# Nanobody variants against a DUF4222 domain-containing protein

The target is a DUF4222 domain-containing protein.

Target sequence: MFVLIQRGQSFVDANNYPVEVCKITLTQVIFRRLDGRTRTASISAFNAEFERIDHNELHMIKAEIEKEKHIASLRKMRRTSIN

Starting nanobody, numbered sequentially along the chain: EVQLVESGGGLVQPGGSLRLSCAASGFTLSDYSMSWVRQAPGKGLEWIGRIFKNGSTLYNPSLKSLVTISRDNSKNTLYLQMNSLRAEDTATYYCARYYVRDIGGVIYFSDGMDYWGQGTTVTVSS

This is the structural model for those sequences.
């Protein structure tokens, strides 16, 4: 029977932070977070923590993350401008 | 037996609000991702949003300000809150369960939804 985890698939962690699968070995999943840094987890640990998303969902999540970063940056600038 | 039963549809005035319910049986709701999907008369399916197993939500950007998905795990029930309803929100609304397969101790995910309710109809009419 097949392991459904494949290179190029996208997942989210428990905090809805997205990752992309880079490589699967017999025992491990190698994946990349948005910072570009590679991480490794056992297959069992990966299955317990991560949930599959499709390309459209990934795009929506990335857009939401960038929106929140922008809003946070604007709030920070406004606070430093007001005593 | 897995069942999803939507309720709470009906006739509502423009600008009104409505909460739909999706009662799940035969499985524990919080063990699965769930979504709401709608179909307006003569149109294709439109995805509204998804609630993940951990309780976080993701919405269709065109609907995000108008809808909220929630669940009550003690009642095994999924909800869709809709506000500021318009005529174009007239549709049949479905809840659906995301498919998860466990084979030989390895959990397989599917992008598809394996069980759907029969739907509840919302009509927004002035």

All structures and effects on binding described here are computed predictions, not laboratory measurements.

## An acidic residue in CDR3

Problem: The starting nanobody is the first template, meaning the best design so far. What does the CDR3 replacement D111E do?

Solution: Predicted binding is about the same, and the template stays. The binder's D111 forms a salt bridge with target R52, whereas the longer glutamate finds no steady partner. Elsewhere, binder S56 gains packing against target N16. The salt bridge therefore seems dispensable in this setting.

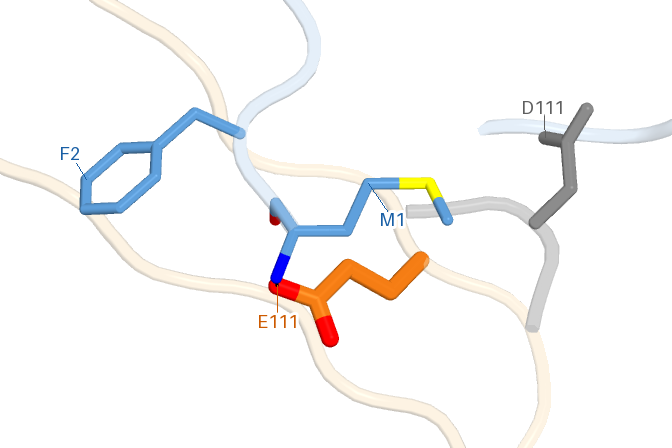
D111E near target M1 and F2, with the old binder laid onto the new pose, the old side chain gray, the new one orange and target residues blue. Only one of the repeated predictions is pictured each time, with dashes for its possible hydrogen bonds; some don't hold up in repeat predictions, and the text doesn't count them.

## The CDR2 surface

Problem: F52Y adds a hydroxyl to an aromatic ring in the binder's CDR2. How does this candidate fare?

Solution: It is predicted to bind more weakly, so F52 stays. The phenylalanine rests against target V12, E51 and I53, a patch with hydrophobic side chains that suit a nonpolar ring. The model cannot place the tyrosine variant confidently. A plausible reason is that the hydroxyl lacks room or a hydrogen-bonding partner.

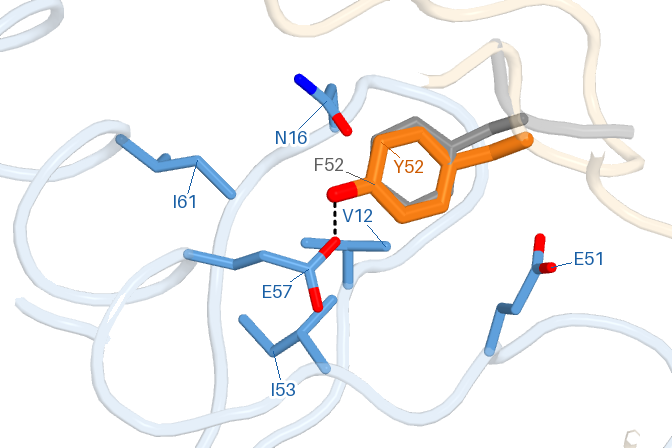
F52Y with target V12, N16, E51, I53, E57 and I61.

Problem: What about F52H, which puts a smaller, more polar ring at the same position?

Solution: This replacement is expected to hurt and is not kept. No reliable binding arrangement emerges. Histidine probably covers target V12 and I53 less well than phenylalanine does, and its nitrogens are costly to take out of water.

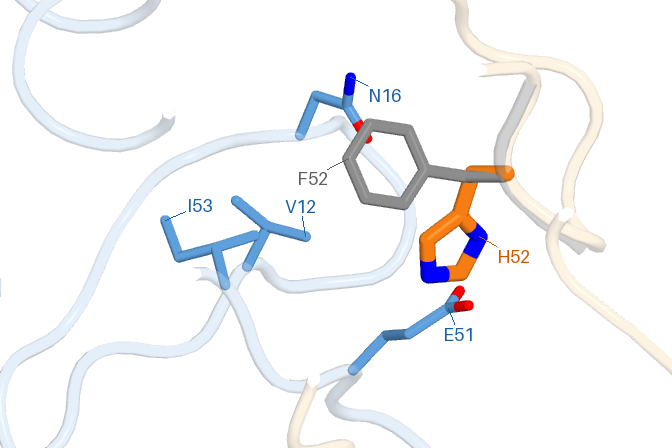
F52H laid onto the template's pose, beside target V12, N16, E51 and I53.

Problem: R50Y exchanges a positive side chain in CDR2 for a neutral aromatic one. What follows?

Solution: The modelled interface deteriorates, and R50 is retained. This arginine makes salt bridges with target E51 and E57, lies against E57 and hydrogen-bonds to the backbone of target R52. With tyrosine, the binder's placement becomes uncertain, likely because a neutral ring cannot pair with the acidic groups in the same way.

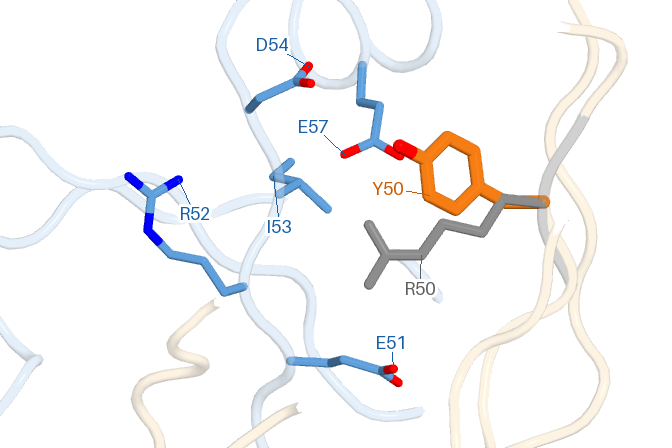
R50Y superimposed on the template's pose, with target E51, R52, I53, D54 and E57.

Problem: How does the model respond to K53T, which puts a short, branched side chain in CDR2?

Solution: It finds the candidate less likely to bind, so the template is unchanged. Binder K53 hydrogen-bonds through its backbone to target E51 and also packs against it. Threonine keeps the backbone groups, yet yields no trustworthy complex. This suggests that the side chain's length, charge or lack of branching matters.

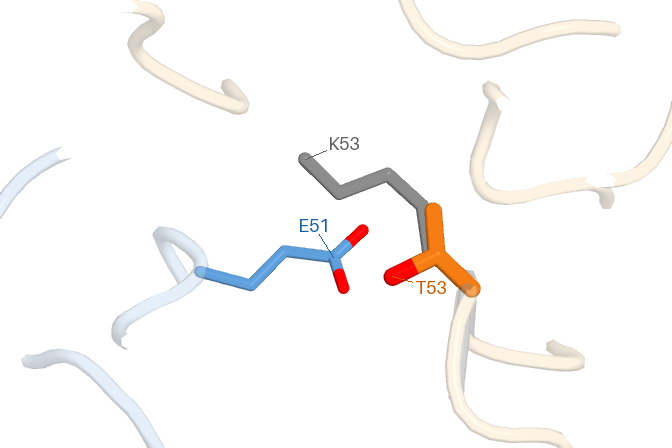
K53T laid onto the template's pose, next to target E51.

## Aromatic residues in CDR3

Problem: F109M trades a CDR3 ring for a flexible hydrophobic chain. What is the effect?

Solution: The candidate is about level with the template in predicted binding and is not adopted. Binder F109 leans on target R52, which methionine only grazes. Meanwhile, binder Y98 gains a hydrogen bond to target E57, and binder Y108 loses its packing against target F2. These changes may offset one another.

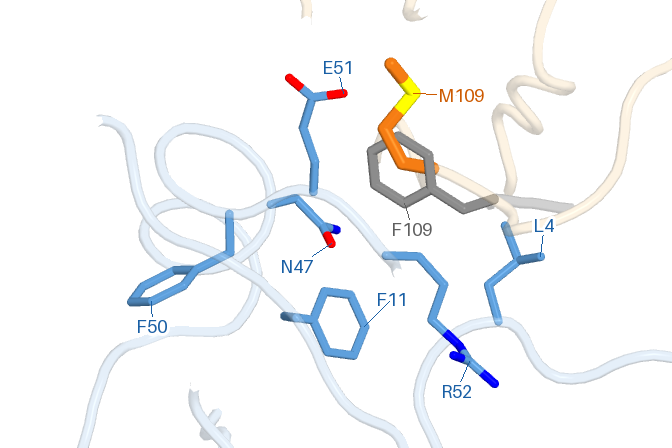
F109M among target L4, F11, N47, F50, E51 and R52.

Problem: What happens when Y108R places a positive charge at the neighbouring CDR3 position?

Solution: Expected binding hardly changes, and Y108 stays. The tyrosine lies along target M1, F2 and V3 and hydrogen-bonds to their backbone, while arginine merely brushes F2. Although the contact with the target's N-terminus looks extensive, it appears to contribute little.

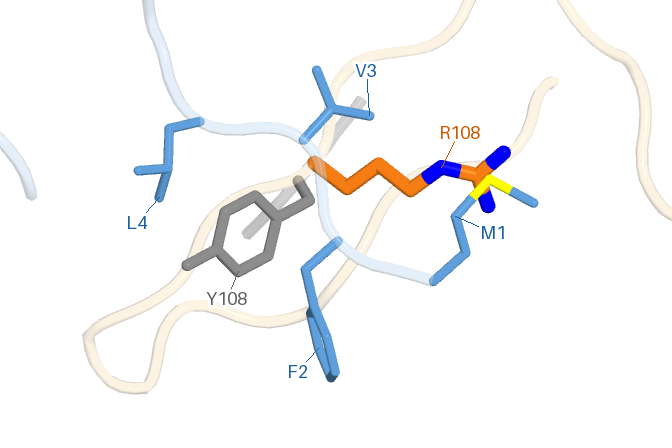
Y108R beside target M1, F2, V3 and L4.

Problem: Y98F removes only a hydroxyl near the start of CDR3. How does it compare with the template?

Solution: The replacement is predicted to weaken binding and is dropped. Binder Y98 has just a marginal contact with target E57, yet the phenylalanine variant cannot be positioned with confidence. The contacts do not explain this result, though the hydroxyl might support the loop or the polar network around E57.

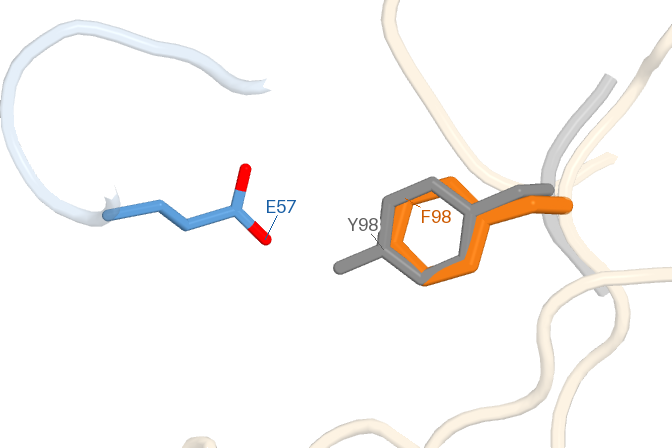
Y98F with target E57.

## The CDR2 turn

Problem: N54S shortens a polar side chain in CDR2. What does the model predict?

Solution: The modelled interface improves, and this candidate becomes the template. Binder N54 hydrogen-bonds to the backbone of target A14, whereas S54 sits against that alanine. Binder S56 switches its hydrogen bond from target N16 to the A14 backbone, and the backbone of binder T57 now bonds to N16. The smaller residue may let this stretch of CDR2 settle more comfortably on the target.

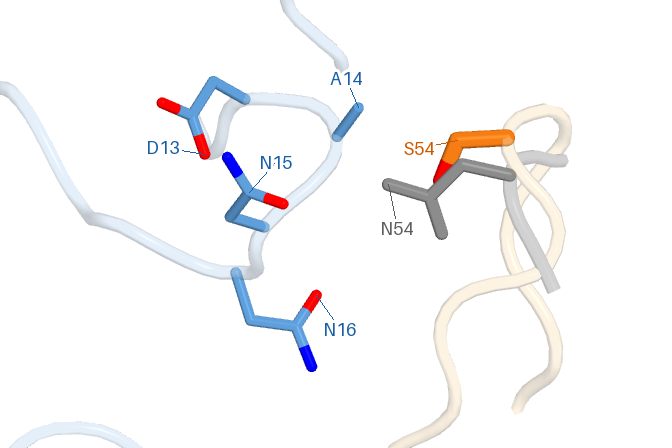
N54S alongside target D13, A14, N15 and N16.

Problem: On the N54S template, K53R exchanges one positive CDR2 residue for another. Does it matter?

Solution: The candidate is predicted to bind more tightly, making K53R/N54S the template. Arginine preserves lysine's backbone hydrogen bond and packing with target E51. It adds a salt bridge to E51 and hydrogen bonds to the backbone of target N47 and F50. The salt bridge from binder D111 to target R52, seen in the starting design, also reappears. Arginine's broad guanidinium group probably reaches a set of oxygens that neither lysine nor the short threonine can span.

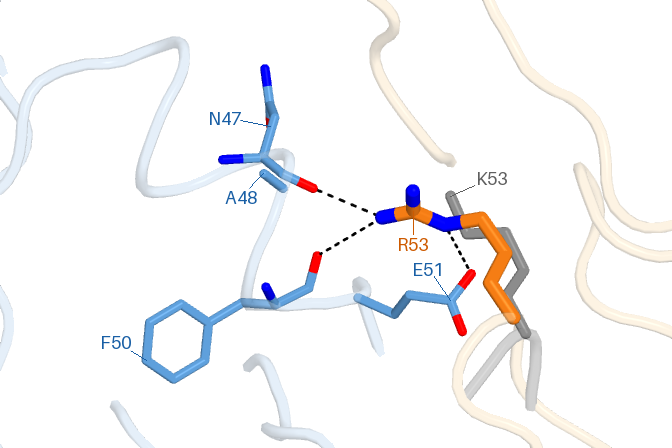
K53R with target N47, A48, F50 and E51.

Problem: With K53R/N54S in place, F52W enlarges the adjacent CDR2 ring. What is the outcome?

Solution: Predicted binding is far weaker, and F52 remains. The phenylalanine's fit against target V12, E51 and I53 gives way to a complex the model cannot settle on. Tryptophan is likely too bulky here. Taken with tyrosine and histidine, it suggests that being aromatic is not enough.

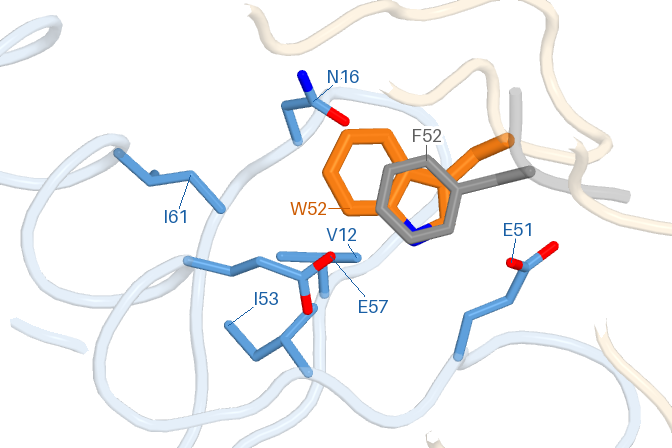
F52W amid target V12, N16, E51, I53, E57 and I61.

## CDR3 and the target's N-terminus

Problem: S110K introduces a long, positive side chain into CDR3. How does this candidate rank?

Solution: By the model, it is about as likely to bind as the template, which stays. Binder S110 scarcely reaches target R52, while lysine rests on target M1. Binder Y108 gains packing with target F2, and binder F109 gains a backbone-to-backbone hydrogen bond with target V3 and packing with target F11. Added contacts in this region bring no clear predicted benefit, perhaps because the chain end is flexible.

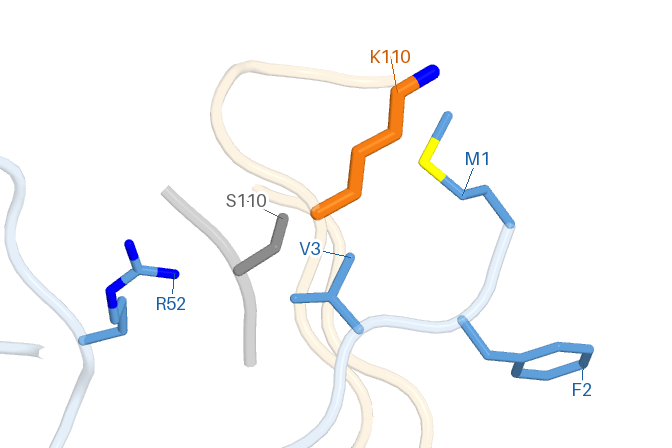
S110K near target M1, F2, V3 and R52.

Problem: What does the CDR3 replacement Y108R do now that the template carries K53R/N54S?

Solution: It again leaves predicted binding essentially unchanged and is not carried forward. In this template, Y108 lies against target L4 and I5. Arginine only skims L4, the binder shifts its position, and binder R101 loses its packing with target F2. A neutral result on both templates suggests that Y108 is not an anchor.

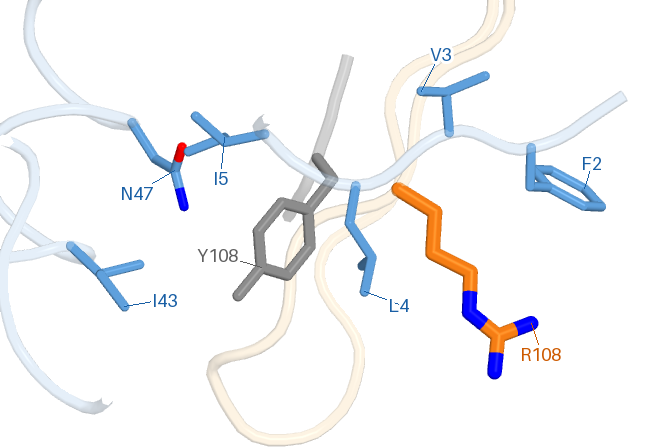
Y108R with target F2, V3, L4, I5, I43 and N47.

## Hydrophobic residues in CDR2

Problem: F52E puts an acidic side chain in place of the CDR2 phenylalanine. What is expected?

Solution: The modelled interface deteriorates sharply, so the template stands. No dependable pose is found for the variant. Glutamate removes the ring that covers target V12 and I53 and would bring a negative charge close to target E51. Lost hydrophobic packing and charge repulsion may both contribute.

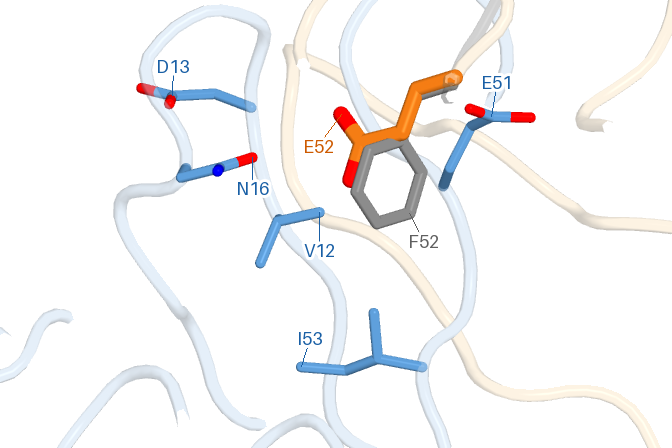
F52E overlaid on the template's pose, with target V12, D13, N16, E51 and I53.

Problem: L58R places a positive side chain at the far end of CDR2. How does the candidate fare?

Solution: It is much less likely to bind, by the model, and L58 is kept. The leucine nestles against E57, M60 and I61 on a target helix. The arginine variant has no convincing placement, despite the acidic residues nearby. This spot probably needs compact nonpolar packing more than an extra charge.

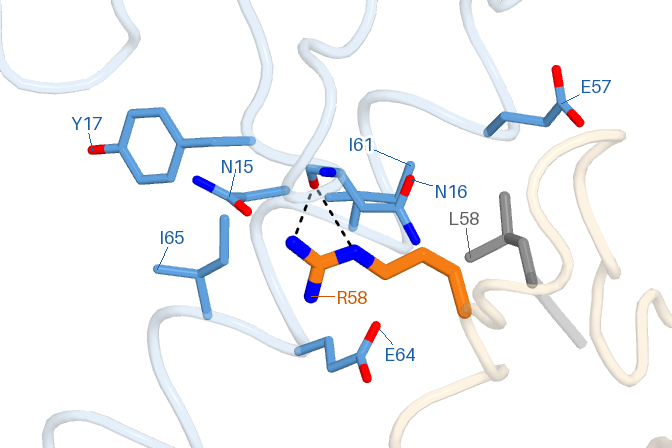
L58R with target N15, N16, Y17, E57, I61, E64 and I65.

## The base of CDR3

Problem: Y99G removes an entire aromatic side chain near the start of CDR3. What is the result?

Solution: The replacement is predicted to strengthen binding and joins the template. Neither tyrosine nor glycine has a steady contact with the target, so direct contacts do not explain the gain. Less bulk or greater backbone freedom may let CDR3 take a more suitable shape.

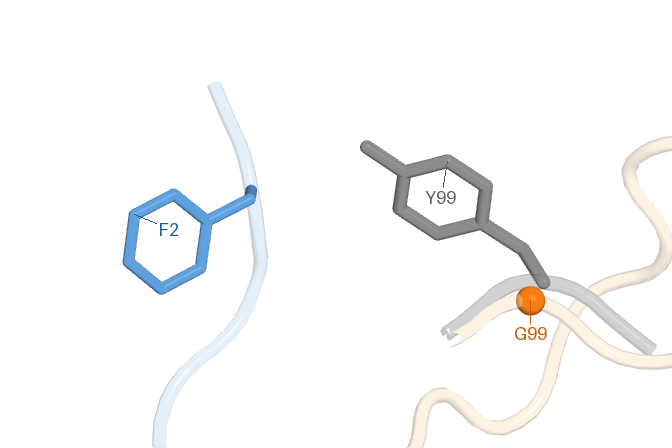
Y99G with target F2.

## What this target wants from a binder

The best design overall is K53R/N54S/Y99G, which is predicted to bind far better than the starting nanobody.

Final sequence: EVQLVESGGGLVQPGGSLRLSCAASGFTLSDYSMSWVRQAPGKGLEWIGRIFRSGSTLYNPSLKSLVTISRDNSKNTLYLQMNSLRAEDTATYYCARYGVRDIGGVIYFSDGMDYWGQGTTVTVSS

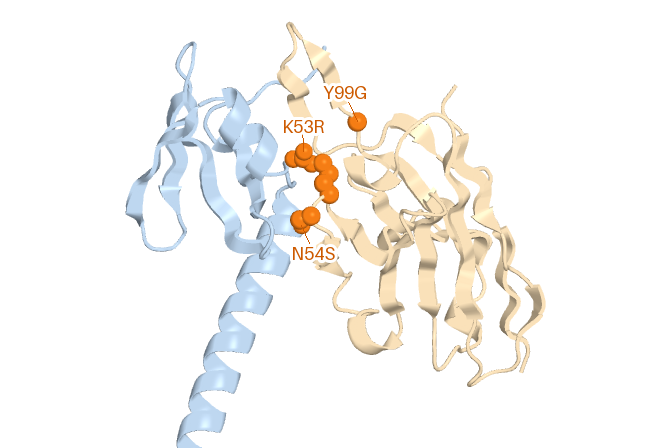
The whole final complex, with the target pale blue, the binder pale orange and the side chains that differ from the start as orange spheres.

The predictions favor an interface carried by CDR2. Arginine suits binder position 50, where it pairs with target E51 and E57, and position 53, where it engages target E51 and the backbone of N47 and F50. Phenylalanine is the best residue tested at position 52, against target V12 and I53, and leucine suits position 58, against the helix bearing target I61. At position 54, beside target A14, the small serine is preferred to asparagine. The binder's framework adds W47 and P61 against target M60 and a salt bridge from K64 to target E64, though no candidate tests these.

In CDR3, the predictions favor tyrosine over phenylalanine at 98 and glycine over tyrosine at 99, while positions 108 to 111 tolerate the replacements tried. They argue against a polar, charged or larger residue at binder position 52, against giving up the long, positive side chains at 50 and 53, and against arginine at 58.